The target is a RES domain-containing protein.

Target sequence: MAYRIADARHALMDGYGALMFGGRWNSPGFEVIYASLSYSCAMLEVLAHIGRQGIIPKNHRYIKISIPQSLKIESFAKQNKHWNSPDTIASRAYGDKWIKEERTVALIVPSVVATEDKDIVINPKHPDYRKIKASPPQDIIWNERLFT

Starting minibinder sequence: SKLMRFYKEVTRYYKNLRKQAKLTSSPERKRVPAEYFVHELEDEVEILARDPSVDRKLLEKVKEALEELKEEGKKNDLLDVIVEFYKKLKKLFQ

The two are predicted to dock like this:
């Protein structure tokens, strides 16, 4: 089970943010969907982006993403040392290659926000994408103390 | 200033998307709804509006530019939306 938190004014199972701006694991121009393997890590990713501005993200919702256990999913190997660099060069090179080669429908990666937790990158162009299911958007209960 | 940082970020987005458009005619780039970027701009401007340290006269002109963008066109091409907004901001920050 993976969790994606994003602006619900748009479909949550889209990769437009990654396409326009890139992410840690993709250069701009690749349509991929980012999620976390834990709900708390997904929340921390949002807080790291906006947290100290004193504004609760009113348009954000979460979805649950089900990935069948029968699917093989690549995990990023720890020996690629520069994955956490702020410039994202090494992580994007890896992710771009994984996308182009259509190796697996998803890639499990470490989180830079919560380094013992995992994120997951989903490739909607992979043939197995049709087997992935997502819940309707659900409300997030934010603790106001997180926004002081 | 935080408004200058906002302008520099919009400039960076503009330059990145122009570079990508020159290197690829990807249909996926054209599929991005223009309102995606407009909603991001609205959120950033709302954050700036809540910050009392921000120049109010310049902020009001930035808000006017955003409203003009929303009213002038419902263009679906993300690049056109960014280009128009960048042009408006460039005049304000000269």

All structures and outcomes here are computed predictions, untested by experiment.

Step 1 is Y13F+R50K. Predicted binding to the target: reduced. In the starting binder, Y13 on helix 1 rests against target F21, and R50 on helix 2 against target I55. The variant cannot be placed reliably on the target, so there are no new contacts to explain the loss. The start remains the parent sequence.

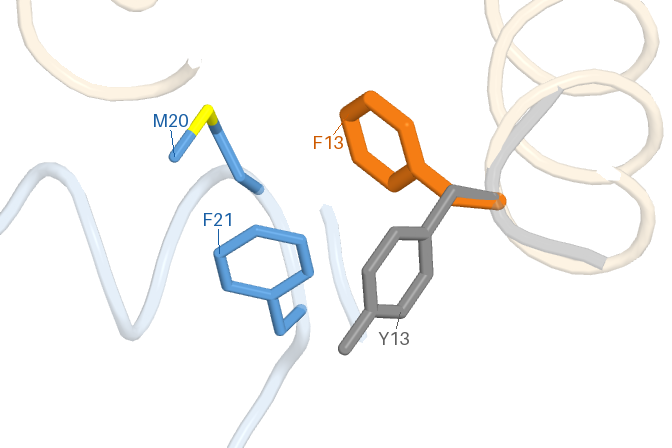
Y13F near target M20 and F21, with the variant overlaid on the parent's pose (old side chain gray, new orange, target residues blue). Each close-up shows one of several predicted models, with close polar atoms joined by dashes; the text follows the consensus of the predictions, so the two can differ.

Step 2 is L23K+R29K, whose modelled affinity is much higher than that of the parent sequence. Binder position 23 on helix 1 has no lasting target contact before or after, and position 29 on helix 2 merely goes from grazing target L19 to grazing Y16. More changes elsewhere: binder N16 gains hydrogen bonds to the backbone of target L19 and M20, and binder L17 settles against M20. Binder Y36 loses its hydrogen bond to the target G17 backbone and its packing with M20, while binder I47 eases off target I55. A better-seated helix 1 may account for the gain, though the contacts do not show how either replacement brings it about. Both are carried forward.

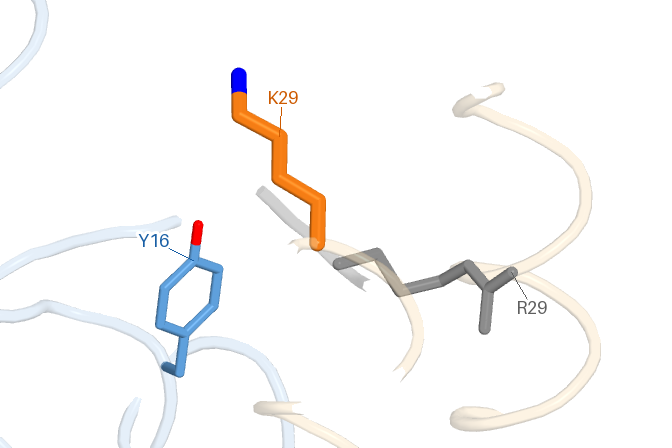
R29K beside target Y16, with the earlier binder overlaid on the variant's pose.

Step 3 is R12A+K29M+P33L+E40F, and the takeaway is that predicted binding improves. On binder helix 2, M29 lies against target Y16, which the lysine only brushed. L33 keeps the proline's contacts with target Y16 and M20 and adds L19. F40 meets target F21 as the glutamate did, and position 12 on helix 1 stays out of contact. Nonpolar side chains plausibly suit this hydrophobic stretch of target helix, and removing a proline may steady the binder's own helix, but no replacement is tested alone. All four enter the parent sequence.

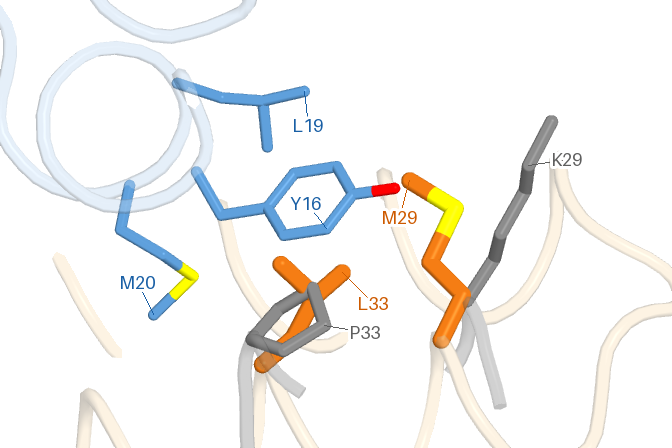
P33L and K29M with target Y16, L19 and M20.

In step 4, the M29K+E67K variant shows essentially unchanged binding in the prediction. Binder K29 still leans on target Y16 and adds a salt bridge to target E31, while position 67 on helix 3 makes no steady contact either way. The hydrocarbon part of lysine can apparently stand in for methionine against the ring. The parent sequence is kept.

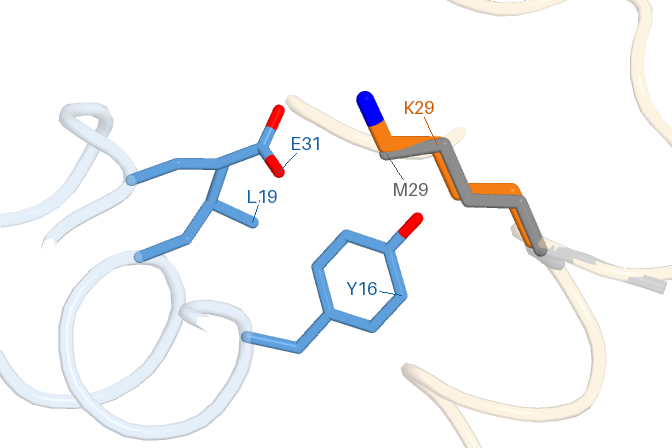
M29K with target Y16, L19 and E31.

Step 5 is Y13V+M29I+V32W+Y36D. Computed binding: sharply reduced. In the parent sequence, Y36 on helix 2 nestles among target H10, D14, Y16, G17 and F21 and hydrogen bonds to D14. Aspartate offers only a hydrogen bond to H10. Binder W32, where valine touched just target Y16, spreads over much of the tyrosine's site and hydrogen bonds to H10 and D14. Binder V13 loses target F21, while I29 stays on target Y16. The binder shifts, bringing its Q20 onto target M20 and its E28 onto target Y16, but giving up the N16 hydrogen bonds and L17 packing. The new contacts seem a poor trade, and the variant is dropped.

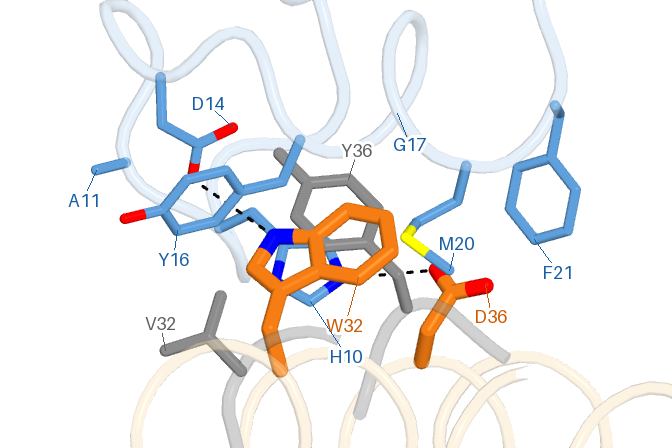
Y36D and V32W among target H10, D14, Y16, G17 and F21.

Step 6 is Q20Y+E46F, and its affinity is predicted to be lower than the parent's. On binder helix 1, Y20 keeps the glutamine's contact with target L19, reaches P28 and G29, and hydrogen bonds to the P28 backbone. On helix 2, F46 lies against target I55, whereas the glutamate only skimmed K58. However, binder N16 loses its hydrogen bond to target L19, and binder F37 leaves target M20. Extra bulk at the edges may unseat the center. Neither replacement is kept.

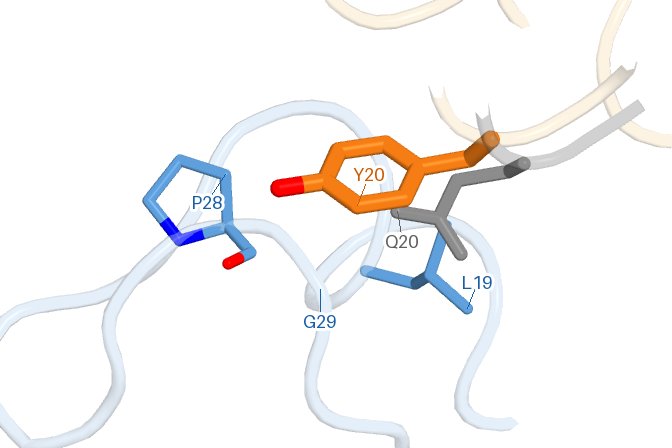
Q20Y with target L19, P28 and G29.

For step 7, Y13F+L17I+F37Y+I47V, the upshot is that modelled binding deteriorates badly. Binder F13 still meets target F21, and I17 and Y37 both touch target M20 as their predecessors did. Binder V47 contacts target Q53, where isoleucine grazed I55. These similar contacts do not explain so large a loss, although a branched side chain or an added hydroxyl might fit poorly around M20. The parent sequence stands.

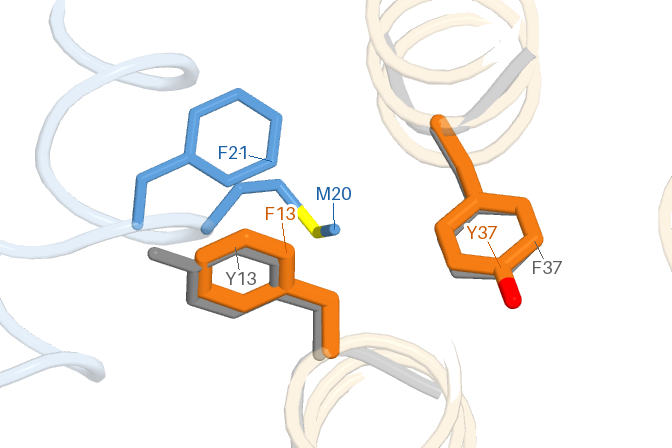
Y13F and F37Y with target M20 and F21.

In step 8, the L17M+M29Y+F40Y+D43L variant shows greatly reduced predicted binding. In the parent sequence, L17, M29 and F40 cover target M20, Y16 and F21 respectively. D43 on helix 2 forms a salt bridge with target R9, despite lying near the like-charged target D7. Leucine cannot make that bridge, but with no dependable pose for the variant, the loss cannot be traced to any one replacement. All are discarded.

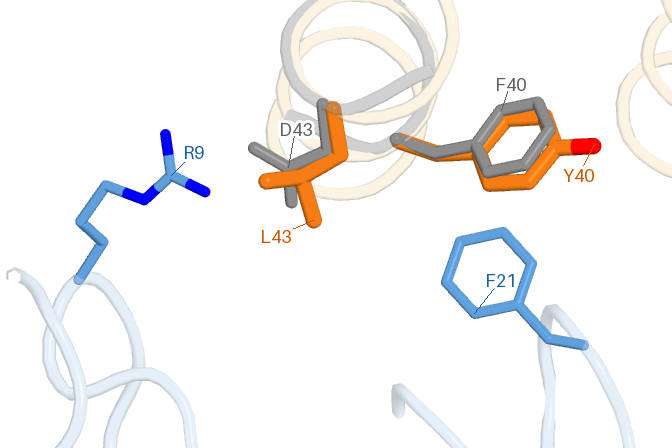
D43L and F40Y near target R9 and F21, with the variant overlaid on the parent's pose.

Step 9 is F40R+R50H. Expected binding: about the same. Binder R40 takes over the contact with target F21, and H50 the one with target I55. Binder E46 also comes onto I55, while F37 loses target M20. Position 40 appears not to need an aromatic ring, perhaps because the long arginine stem gives F21 enough surface. The parent sequence does not change.

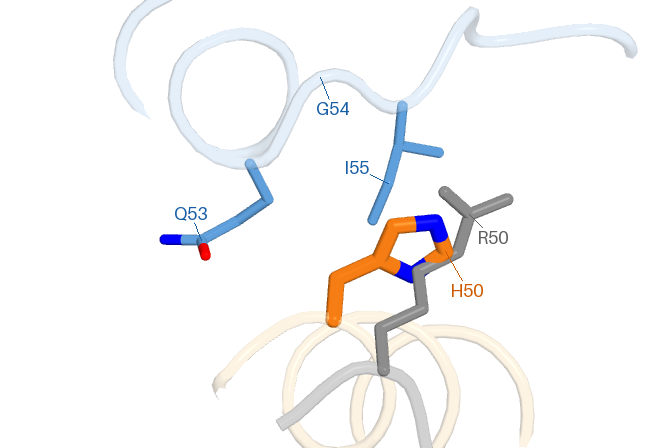
R50H beside target Q53, G54 and I55.

Step 10 is A12R+V32Q+R50K+L89F, whose computed affinity roughly matches the parent's. Binder Q32 touches target Y16 as valine did, and K50 stays on target I55. Positions 12 and 89, the latter on helix 4, have no steady target contact in either form. Tolerance of R50K here casts suspicion on Y13F in step 1, though the parent sequence was different then. Nothing is carried forward.

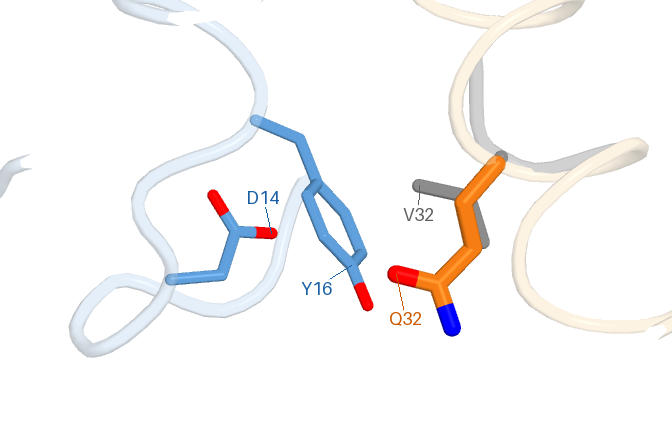
V32Q with target D14 and Y16.

Step 11 is Y13E+L17V, and the takeaway is a steep fall in predicted binding. The parent's Y13 and L17 hold helix 1 against target F21 and M20, whereas the variant finds no convincing placement. A charge beside F21 and a shorter side chain beside M20 would plausibly weaken this hydrophobic packing, though their effects cannot be separated. The parent sequence is retained.

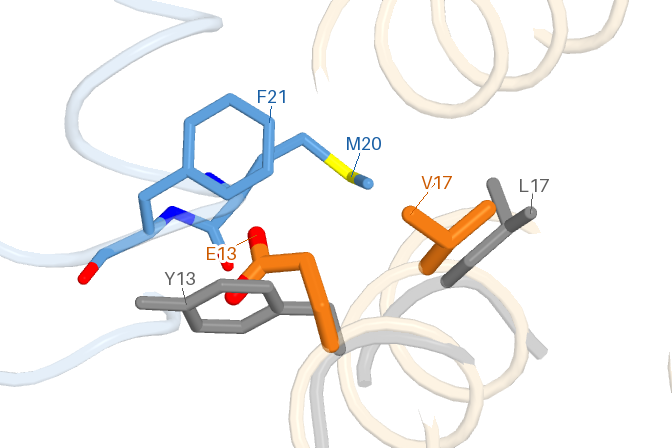
Y13E and L17V near target M20 and F21, with the variant overlaid on the parent's pose.

In step 12, the Y36Q+F40L variant shows much weaker modelled binding. The parent's Y36 sits in its site around target D14 and Y16, with F40 against target F21, but the variant docks differently. Q36 hydrogen bonds to the backbone of target A48, G51, R52 and Q53, and L40 touches target I50 and Q53. Since position 40 accepts arginine in step 9, losing the tyrosine is the likelier cause, although leucine may contribute. The variant is set aside.

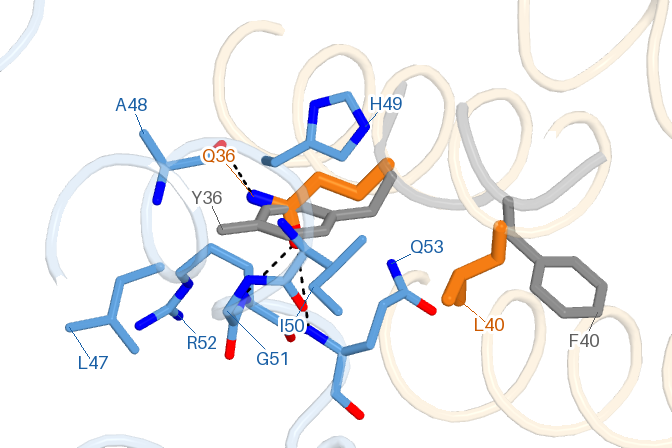
Y36Q and F40L along target L47 to Q53, with the earlier binder overlaid on the variant's pose.

Step 13 is Y13L+R50M. Predicted binding: essentially unchanged. Binder L13 keeps the contact with target F21 and adds M20, and M50 replaces arginine against target I55. Elsewhere, binder Y36 loses its packing with target D14, and F37 its packing with M20. Position 13 can evidently do without a ring or a hydroxyl, so the missing hydroxyl alone would not explain the Y13F variants. The parent sequence stays.

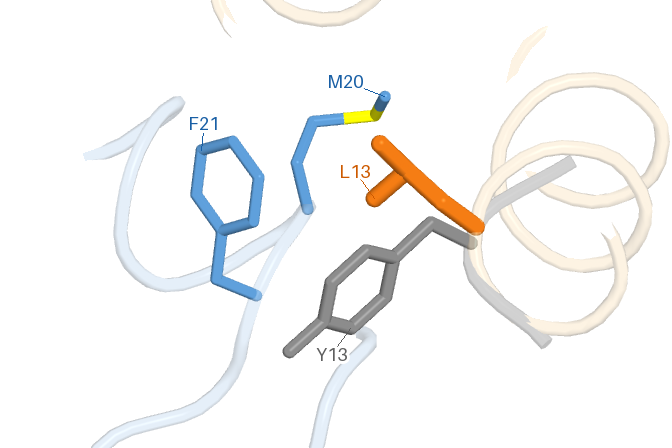
Y13L with target M20 and F21.

Step 14 is Y13F+Y36E+E42D+R50Q, and its expected affinity is far below the parent's. In the parent sequence, Y13 meets target F21, Y36 hydrogen bonds to target D14, E42 on helix 2 pairs with target R9, and R50 touches target I55. No trustworthy pose emerges for comparison. Glutamate at 36 would remove the ring and put a negative charge near D14, a plausible cause that the other replacements prevent isolating. None is adopted.

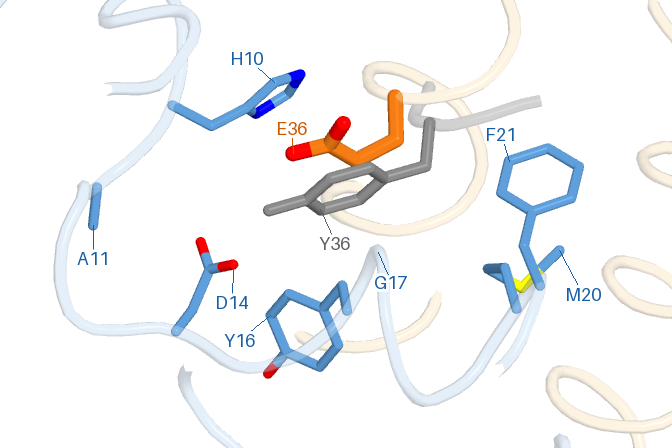
Y36E among target H10, D14, Y16, G17 and F21.

For step 15, E46L+R50T, the upshot is that computed binding deteriorates severely. In the parent sequence, this end of helix 2 lies by a target loop, with E46 grazing target K58 and R50 against I55. The variant takes another pose, with L46 on target Y16 and G17 and T50 on Y16. Trading two charged residues for less polar ones may create a competing patch for the target's hydrophobic surface. The parent sequence is kept.

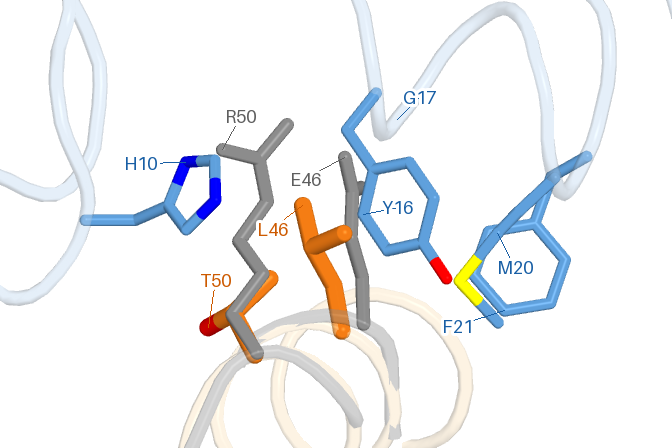
E46L and R50T with target H10, Y16, G17, M20 and F21, with the earlier binder overlaid on the variant's pose.

The best design is the one from step 3, R12A+L23K+R29M+P33L+E40F relative to the start. It is predicted to bind much better than the starting binder, and its interface is modelled with confidence.

Final sequence: SKLMRFYKEVTAYYKNLRKQAKKTSSPEMKRVLAEYFVHFLEDEVEILARDPSVDRKLLEKVKEALEELKEEGKKNDLLDVIVEFYKKLKKLFQ

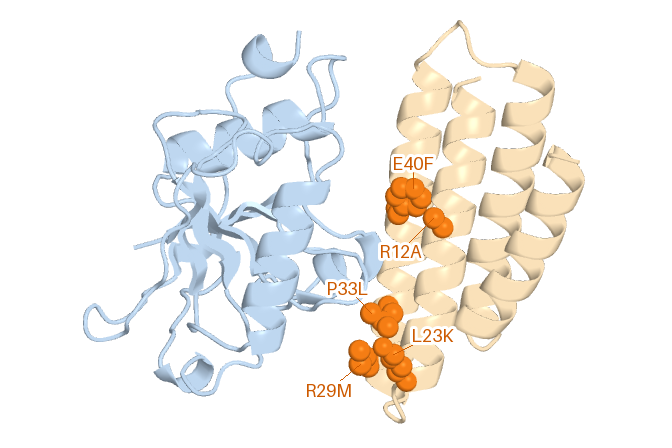
The whole final complex, with the target pale blue, the binder pale orange and side chains that differ from the start as orange spheres.

The predictions favor a binder that wraps the target's helical Y16, L19, M20 and F21 in nonpolar surface. Binder helix 1 supplies Y13 against F21 and L17 against M20, with N16 hydrogen bonding to the target backbone and Q20 touching L19. Helix 2 supplies M29, V32, L33, F37 and F40. Its apparent anchor is Y36, a large ring that can also hydrogen bond to target D14: every variant lacking it fares far worse, though always alongside other replacements. Next to this core, binder H39 hydrogen bonds to target H10, and the acidic E42 and D43 pair with target R9.

In the combinations tried, the predictions tolerate leucine at binder position 13, lysine at 29, glutamine at 32, arginine at 40, and histidine, lysine or methionine at 50. They disfavor variants with acidic or amide side chains at 36, with phenylalanine, valine or glutamate at 13, or with isoleucine, methionine or valine at 17. They also argue against paired aromatic rings at 20 and 46, and against E46L+R50T, both of which gain new contacts at the expense of the existing fit.